# Mutations in a minibinder against a DUF538 protein

The target was a DUF538 domain-containing protein from Cactaceae.

Target sequence: MGILRRSVDYSSIALFFISLLSLSSSLTFSYPHPSTRSINDVGSPDIHDILPMYNIPKGLVPNAVKSYSFASRDGSFTVEMEHTCYVKFADDQLVYYDKIIKGKLSYGKVSEVSGIQAKRFLWVPVTGLDVDSDAGMVAFHVGPFTQKVPAQQFQTIPTCIKNRDFSLELKSFWANY

Starting binder sequence: MILSFQEQNEAFLEYIAKQLEKNGKKQPKEDLEEMAEEVKKYIPFYEKRGDKVIVEKLKQVLELLEKALQ

The predicted pose of the binder on its target:
Amino acid sequence: MGILRRSVDYSSIALFFISLLSLSSSLTFSYPHPSTRSINDVGSPDIHDILPMYNIPKGLVPNAVKSYSFASRDGSFTVEMEHTCYVKFADDQLVYYDKIIKGKLSYGKVSEVSGIQAKRFLWVPVTGLDVDSDAGMVAFHVGPFTQKVPAQQFQTIPTCIKNRDFSLELKSFWANY
Amino acid sequence: MILSFQEQNEAFLEYIAKQLEKNGKKQPKEDLEEMAEEVKKYIPFYEKRGDKVIVEKLKQVLELLEKALQ
């Protein structure tokens, strides 16, 4: 009985991450909507409409963003999620998004990322990405690894995994024994 | 349980070490070599980040992998 039955695909699994776009300072000036409490955000564009403007596929960020900010001086961003979020991408690649995600954004590039983990042999920090537009690929930086994945895989905005028996959904190749 | 990712990785590496002690020599050599190559890449990454406990456990796993490959 092999210990490594599912580990064969470690290096070939698509690596994905958040690039995060935000418009700095404009998020600090918002107008509450007193008559409808479920619609209190004003003045913030949908982050999924911003990502393609920086050549970042919109499907790298799930549909659970609460708010974000972006400092244009150095490209620093912060994203606040509605809640923590697990996404299962192609080839059963599991990625975790924390409530607070930070990094630096420039055209086609995200760096110094915090708040995102990808499951390989271990849970490994996602540190950044670079888009290779000529090749149609995204190069993800996951711990010590760099993995190119076709950008086309990230055209759909993902949904967070339902919170039922989450421990069974987070198994490693050895946790099934 | 509310294990952090660091705690989950530590527990997983302890589990792998136990499996290698019990069953390492029964595993296909290709699988052991593949795991050893991946572990070798993790060690400098976590060393640079200052994650001393994870590094210690990764080195233990690598030693057991190398013994299983002998």
């Amino acid at each position: 009985m092999g210990i490594l039955r599912r580990s064969v695909d470690y290096s070939s699994i698509a690596l994905f991450f958040i690039s995060l776009l935000s418009l700095s300072s404009s998020l600090t000036f918002s107008y509450p909507h007193p008559s409808t409490r479920s619609i209190n955000d004003v003045g913030s564009p949908d982050i999924h409409d911003i990502l393609p403007m920086y050549n970042i596929p919109k499907g790298l960020v799930p549909n659970a963003v609460k708010s974000y900010s972006f400092a244009s001086r150095d490209g620093s961003f912060t994203v606040e999620m509605e809640h923590t979020c697990y996404v299962k991408f192609a080839d059963d690649q599991l990625v975790y998004y924390d409530k607070i995600i930070k990094g630096k954004l420039s055209y086609g590039k995200v760096s110094e990322v915090s708040g995102i983990q990808a499951k390989r042999f271990l849970w490994v920090p996602v540190t950044g990405l670079d888009v290779d537009s000529d090749a149609g690929m995204v190069a993800f930086h996951v711990g010590p690894f760099t993995q190119k994945v076709p950008a086309q895989q990230f055209q759909t905005i993902p949904t967070c995994i339902k919170n039922r028996d989450f421990s069974l959904e987070l198994k490693s190749f050895w946790a099934n024994y | 349980m509310i294990l952090s990712f660091q705690e989950q990785n530590e527990a997983f590496l302890e589990y792998i070490a136990k499996q290698l002690e019990k069953n390492g020599k029964k595993q296909p050599k290709e699988d052991l070599e593949e795991m050893a190559e991946e572990v070798k890449k993790y060690i400098p990454f976590y060393e640079k980040r200052g994650d001393k406990v994870i590094v210690e456990k990764l080195k233990q796993v690598l030693e057991l992998l190398e013994k299983a490959l002998q």

All structures and outcomes below were predicted by computation, and none was tested experimentally.

## Leu13Phe

The Leu13Phe candidate was predicted to engage the target far less strongly than the starting design, which remained the template for further mutation. Binder Leu13, in the first helix, had rested against target Phe121 and Leu122. The candidate could not be placed reliably on the target, so crowding by the larger ring was only a possible explanation.

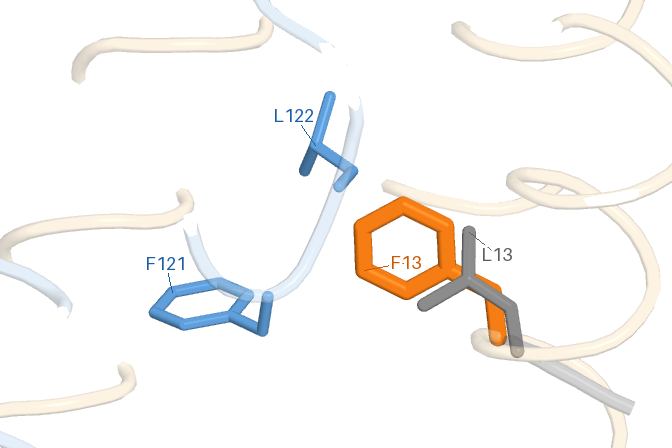
Binder Leu13Phe beside target Phe121 and Leu122, with the old side chain in gray, the new one in orange and target residues in blue. Each close-up shows one of several predicted models, with close polar atoms joined by dashes; the discussion ignores those that don't recur across predictions.

## Phe12Thr

Swapping in Phe12Thr gave a stronger predicted binder, which became the template. In the first helix, binder Phe12 had contacted target Phe121, Leu122 and Phe173, whereas threonine met Leu122 and Leu170. The smaller side chain may have let the helix settle more comfortably against this nonpolar surface.

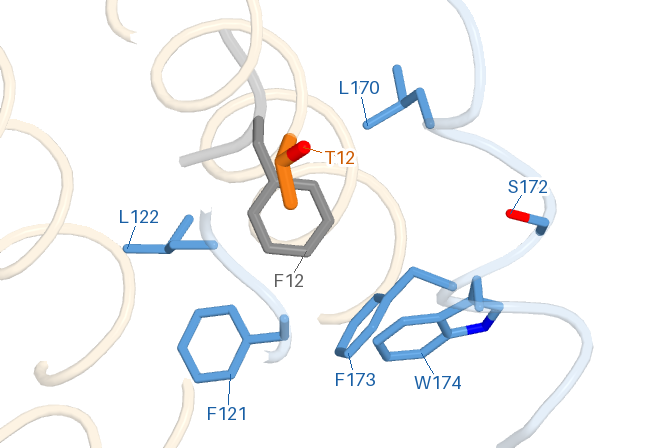
Binder Phe12Thr among target Phe121, Leu122, Leu170, Ser172, Phe173 and Trp174.

## Met1Phe, Asn9Ile and Thr12Val

Introducing Met1Phe, Asn9Ile and Thr12Val sharply lowered predicted affinity, and the template was kept. No reliable binding arrangement emerged. Binder Met1 had made no lasting contact, but Asn9 had hydrogen-bonded to the backbone of target Trp123, which an isoleucine side chain cannot do. Valine also removed the hydroxyl at binder position 12, and these effects could not be separated.

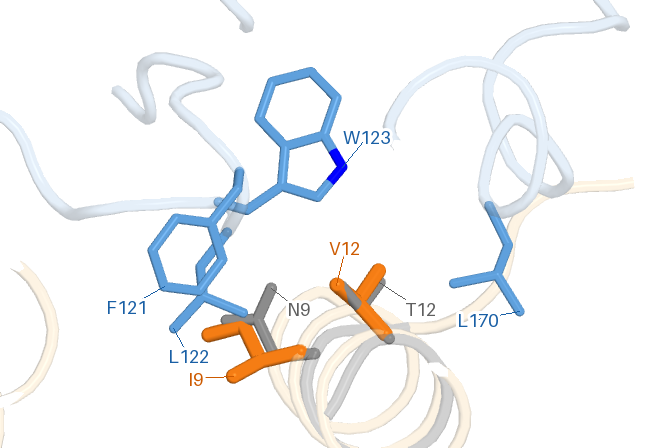
Binder Thr12Val and Asn9Ile, overlaid on the template's pose, with target Phe121, Leu122, Trp123 and Leu170.

## Phe5His

With Phe5His, the binder was predicted to grip the target better, and the mutation was carried forward. Binder Phe5, early in the first helix, had lain against target Tyr96, Gln117 and Trp123. Histidine kept these neighbors, added Tyr86 and formed hydrogen bonds to Tyr86 and Gln117. A flat ring bearing polar nitrogens probably suited this partly aromatic, partly polar site.

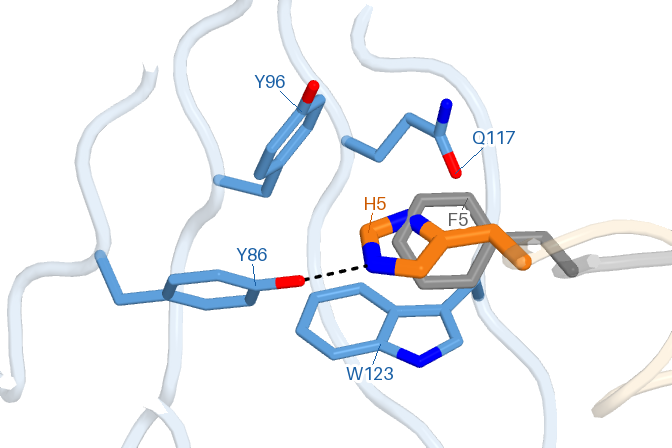
Binder Phe5His with target Tyr86, Tyr96, Gln117 and Trp123.

## Gln8Glu, Tyr42Asp and Phe45Glu

The candidate carrying Gln8Glu, Tyr42Asp and Phe45Glu was modelled as engaging the target much less strongly than the template. Binder Glu8 kept the hydrogen bond to target Trp123 and added a salt bridge to Arg164. In the binder's second helix, however, Asp42 only grazed the target, and Glu45 retained only target Pro144. Replacing aromatic rings with charges on a nonpolar surface probably outweighed the new salt bridge.

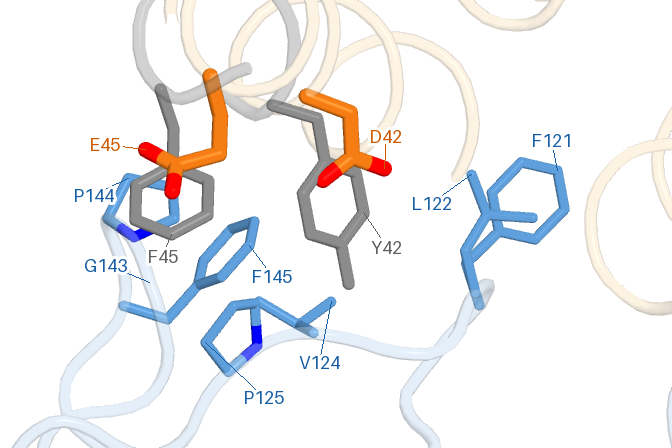
Binder Tyr42Asp and Phe45Glu with target residues including Phe121, Val124, Pro125, Pro144 and Phe145.

## Phe45Trp

Swapping in Phe45Trp left predicted binding much like that of the template, which was retained. Like phenylalanine, binder Trp45 covered target Pro125, Gly143 and Pro144, but it lost Thr127 and gained a hydrogen bond to the Gly143 backbone. Neighboring binder Tyr46 lost its bond to the backbone of target Trp123, so gains and losses may have cancelled.

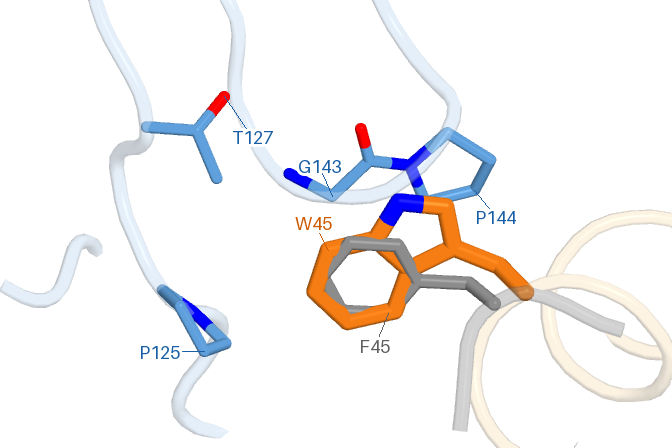
Binder Phe45Trp with target Pro125, Thr127, Gly143 and Pro144.

## Met1Gln, Gln8Ile and Phe45Asp

Introducing Met1Gln, Gln8Ile and Phe45Asp greatly reduced computed affinity. In the template, binder Met1 had touched target Asp165, binder Gln8 had bonded to target Trp123, and binder Phe45 had covered the patch around target Pro144. None of the replacements held a stable contact, and the binder adopted a different pose. No single mutation could be blamed.

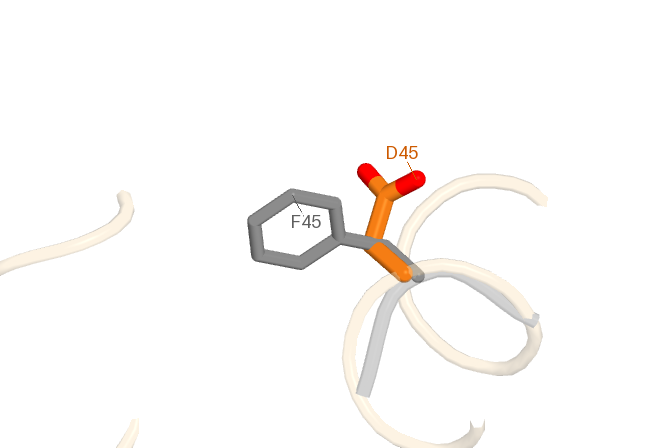
Binder Phe45Asp, with the template overlaid on the candidate's pose.

## Gln8Arg, Asn9Val and Val39Ile

With Gln8Arg, Asn9Val and Val39Ile, the predicted grip was far worse than the template's. Binder Arg8 left target Trp123 for Tyr96 and Gln117, while binder Ile39 made fuller contact with target Phe121. Binder positions 9 and 46 lost their hydrogen bonds to the target's Trp123 backbone, and binder His5 lost its bond to target Tyr86. Disruption of this polar network was a plausible cause.

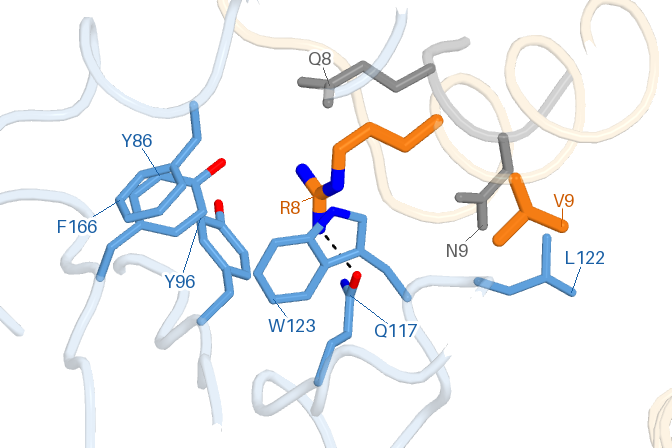
Binder Gln8Arg and Asn9Val with target Tyr86, Tyr96, Gln117, Leu122, Trp123 and Phe166.

## Leu20Ile

The Leu20Ile candidate was predicted to engage the target about as strongly as the template and was not adopted. Binder Leu20, in the first helix, had no persistent target contact, and isoleucine only brushed target Trp174. A conservative change at the rim evidently mattered little.

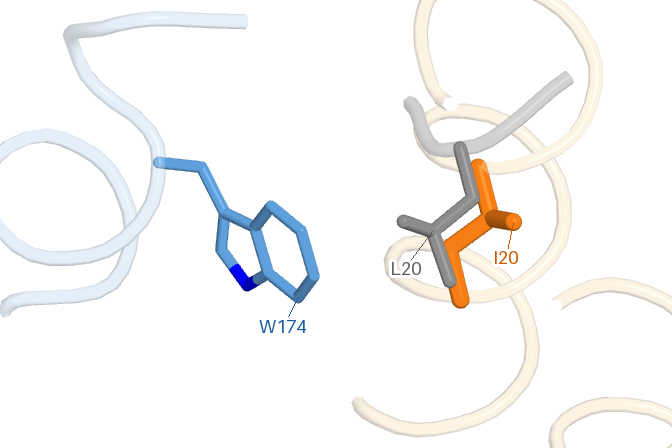
Binder Leu20Ile near target Trp174.

## Asn9Ile

Swapping in Asn9Ile alone produced a much weaker predicted binder. Isoleucine still touched target Trp123 but lost the hydrogen bond to its backbone and the contact with Leu122. Binder His5 and Gln8 also lost some packing. This suggested that the asparagine amide anchored the first helix, consistent with the earlier candidates carrying isoleucine or valine here.

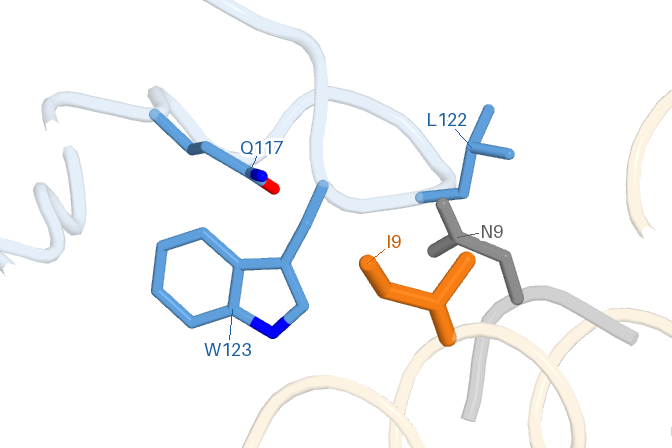
Binder Asn9Ile with target Gln117, Leu122 and Trp123.

## Phe45Glu

Introducing Phe45Glu alone lowered predicted affinity steeply. Binder Phe45 had covered target Pro125, Thr127, Gly143 and Pro144, whereas glutamate held none of them. The binder shifted, and its Tyr46 and Arg49 parted from target Pro125. This uncharged patch appeared to favor a broad ring and to offer little compensation for taking a carboxylate out of water.

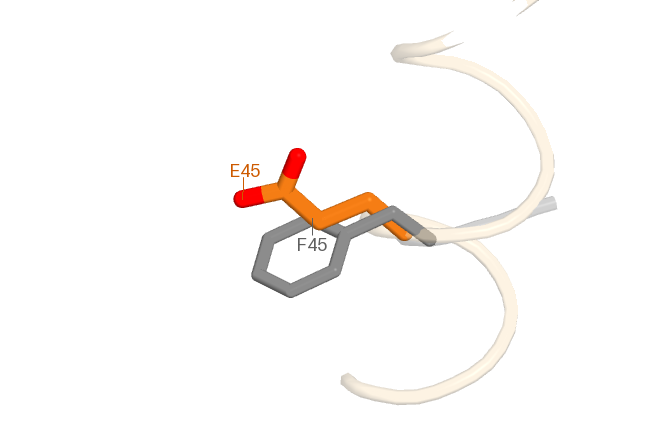
Binder Phe45Glu, with the template superimposed on the candidate's pose.

## Lys26Arg

With Lys26Arg, the binder was expected to grip the target about equally well, and the template stayed unchanged. Neither side chain, late in the first helix, made lasting contact with the target, and the positive charge was conserved. A new contact between binder Leu20 and target Trp174 brought no evident benefit.

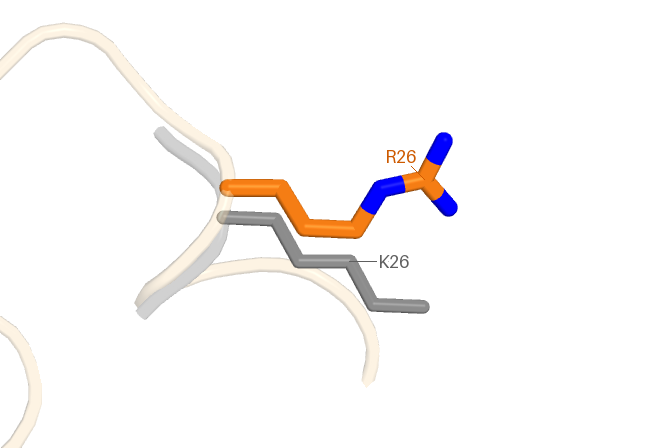
Binder Lys26Arg, with no target residue near enough to be drawn.

## His5Phe, Glu38Val and Tyr42Phe

The candidate combining His5Phe, Glu38Val and Tyr42Phe was predicted to engage the target less strongly than the template. Most packing survived, but binder position 5 lost its hydrogen bonds to target Tyr86 and Gln117. Target Arg120 lost both its salt bridge with binder Glu38 and its hydrogen bond with binder Tyr42. Reversing the earlier gain at position 5 probably contributed, although the share of each mutation was unresolved.

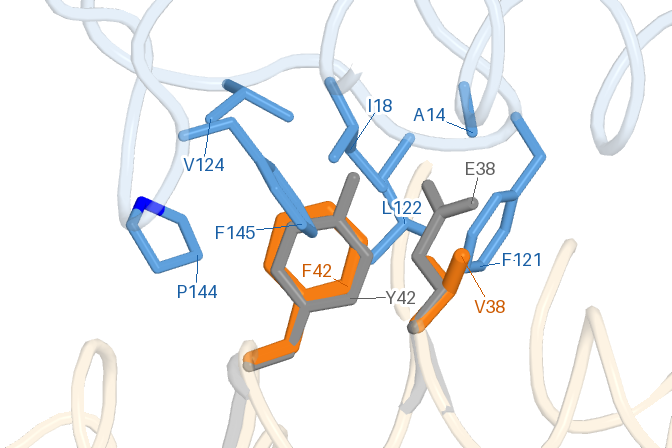
Binder Tyr42Phe and Glu38Val near target Phe121, Leu122, Val124, Pro144 and Phe145, with the template overlaid on the candidate's pose.

## Tyr15Glu, Ile16Met and Lys41Ala

Swapping in Tyr15Glu, Ile16Met and Lys41Ala yielded a stronger predicted binder, and all three entered the template. Binder Tyr15 had skimmed target Leu170 and Lys171, whereas glutamate made no lasting contact. Binder Met16 still met target Phe121, and binder Ala41 still met target Pro144 and Phe145. Elsewhere, binder Gln8 and Met35 gained contacts with target Leu170 and Phe121, respectively. These modest changes did not clearly explain the gain or single out a mutation.

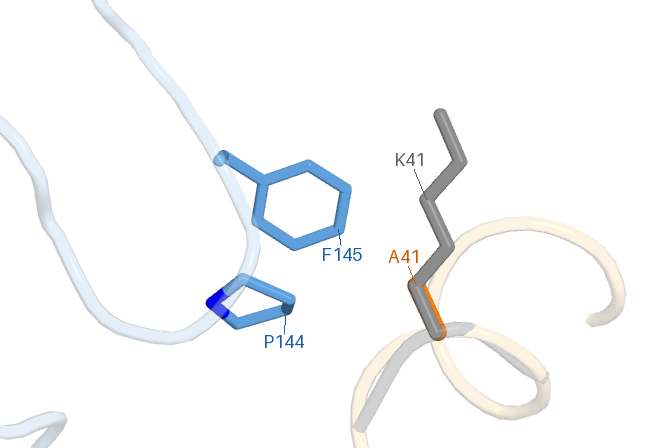
Binder Lys41Ala beside target Pro144 and Phe145, with the earlier binder overlaid on the candidate's pose.

## Glu38Asp

Introducing Glu38Asp left computed affinity about the same, and the template kept glutamate. The shorter side chain in the second helix still reached target Phe145 but lost Phe121 and the salt bridge to Arg120. Binder Tyr42 also lost its hydrogen bond to that arginine, suggesting that these polar links were dispensable here.

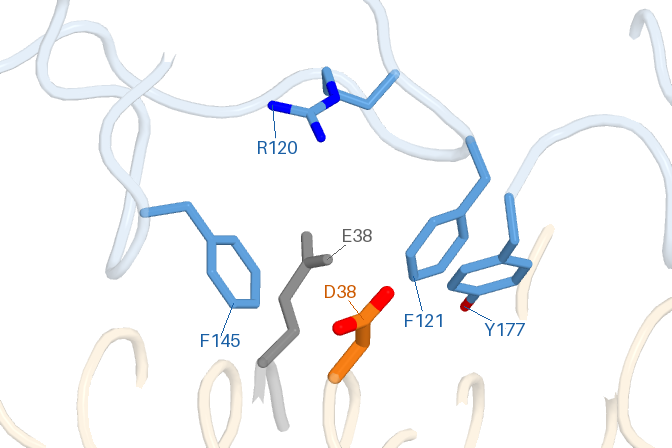
Binder Glu38Asp with target Arg120, Phe121, Phe145 and Tyr177.

## His5Leu, Leu13Ile and Tyr46Ile

With His5Leu, Leu13Ile and Tyr46Ile, the modelled grip was far worse than the template's. Binder Leu5 kept the histidine's neighbors without its hydrogen bonds, and Ile13 still touched target Leu122. Binder Ile46 lost both the tyrosine's bond to the target Trp123 backbone and its contact with Pro125. The losses at positions 5 and 46 were the likelier causes, though neither was isolated.

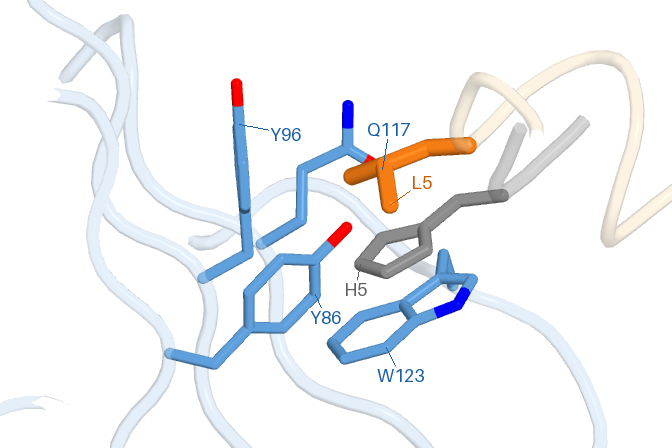
Binder His5Leu with target Tyr86, Tyr96, Gln117 and Trp123.

## Leu3Tyr

The Leu3Tyr candidate was predicted to engage the target about as strongly as the template and was not carried forward. Binder Leu3, in the N-terminal loop, had only grazed target Leu170, and tyrosine found no stable partner, as might be expected of a peripheral position.

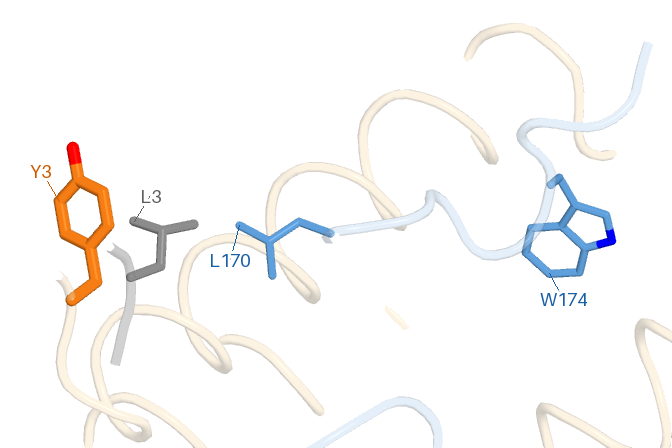
Binder Leu3Tyr with target Leu170 and Trp174.

## The final design and the target's preferences

The best design combined Phe5His, Phe12Thr, Tyr15Glu, Ile16Met and Lys41Ala, and was predicted to bind far better than the starting design, with a confidently modelled interface.

Final binder sequence: MILSHQEQNEATLEEMAKQLEKNGKKQPKEDLEEMAEEVKAYIPFYEKRGDKVIVEKLKQVLELLEKALQ

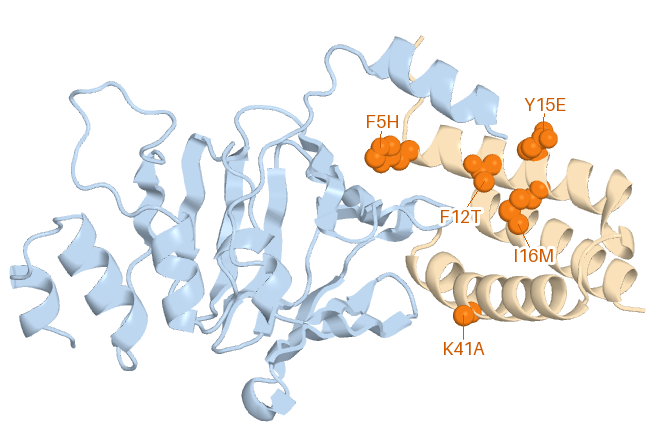
The whole final complex, with the target in pale blue, the binder in pale orange and side chains that differ from the start as orange spheres.

In the binder's first helix, the predictions favored well-placed polar groups: histidine at position 5, bonding to target Tyr86 and Gln117, and asparagine at position 9, bonding to the target Trp123 backbone. Binder Gln8 also bonded to that tryptophan but was never mutated alone. Beside target Leu122, binder Thr12 and Leu13 were each preferred to phenylalanine.

In the second helix, the predictions favored an aromatic ring at position 45, either phenylalanine or tryptophan, over target Pro125, Gly143 and Pro144. Binder Tyr42 and Tyr46 extended this aromatic face, although support for them came only from combined mutations. Binder positions 3, 20, 26 and 38 tolerated the single mutations tried. The changes to avoid, by these predictions, were a branched nonpolar residue at position 9, phenylalanine's bulk at 12 or 13, loss of hydrogen bonding at 5, and negative charge at 45 and possibly 42.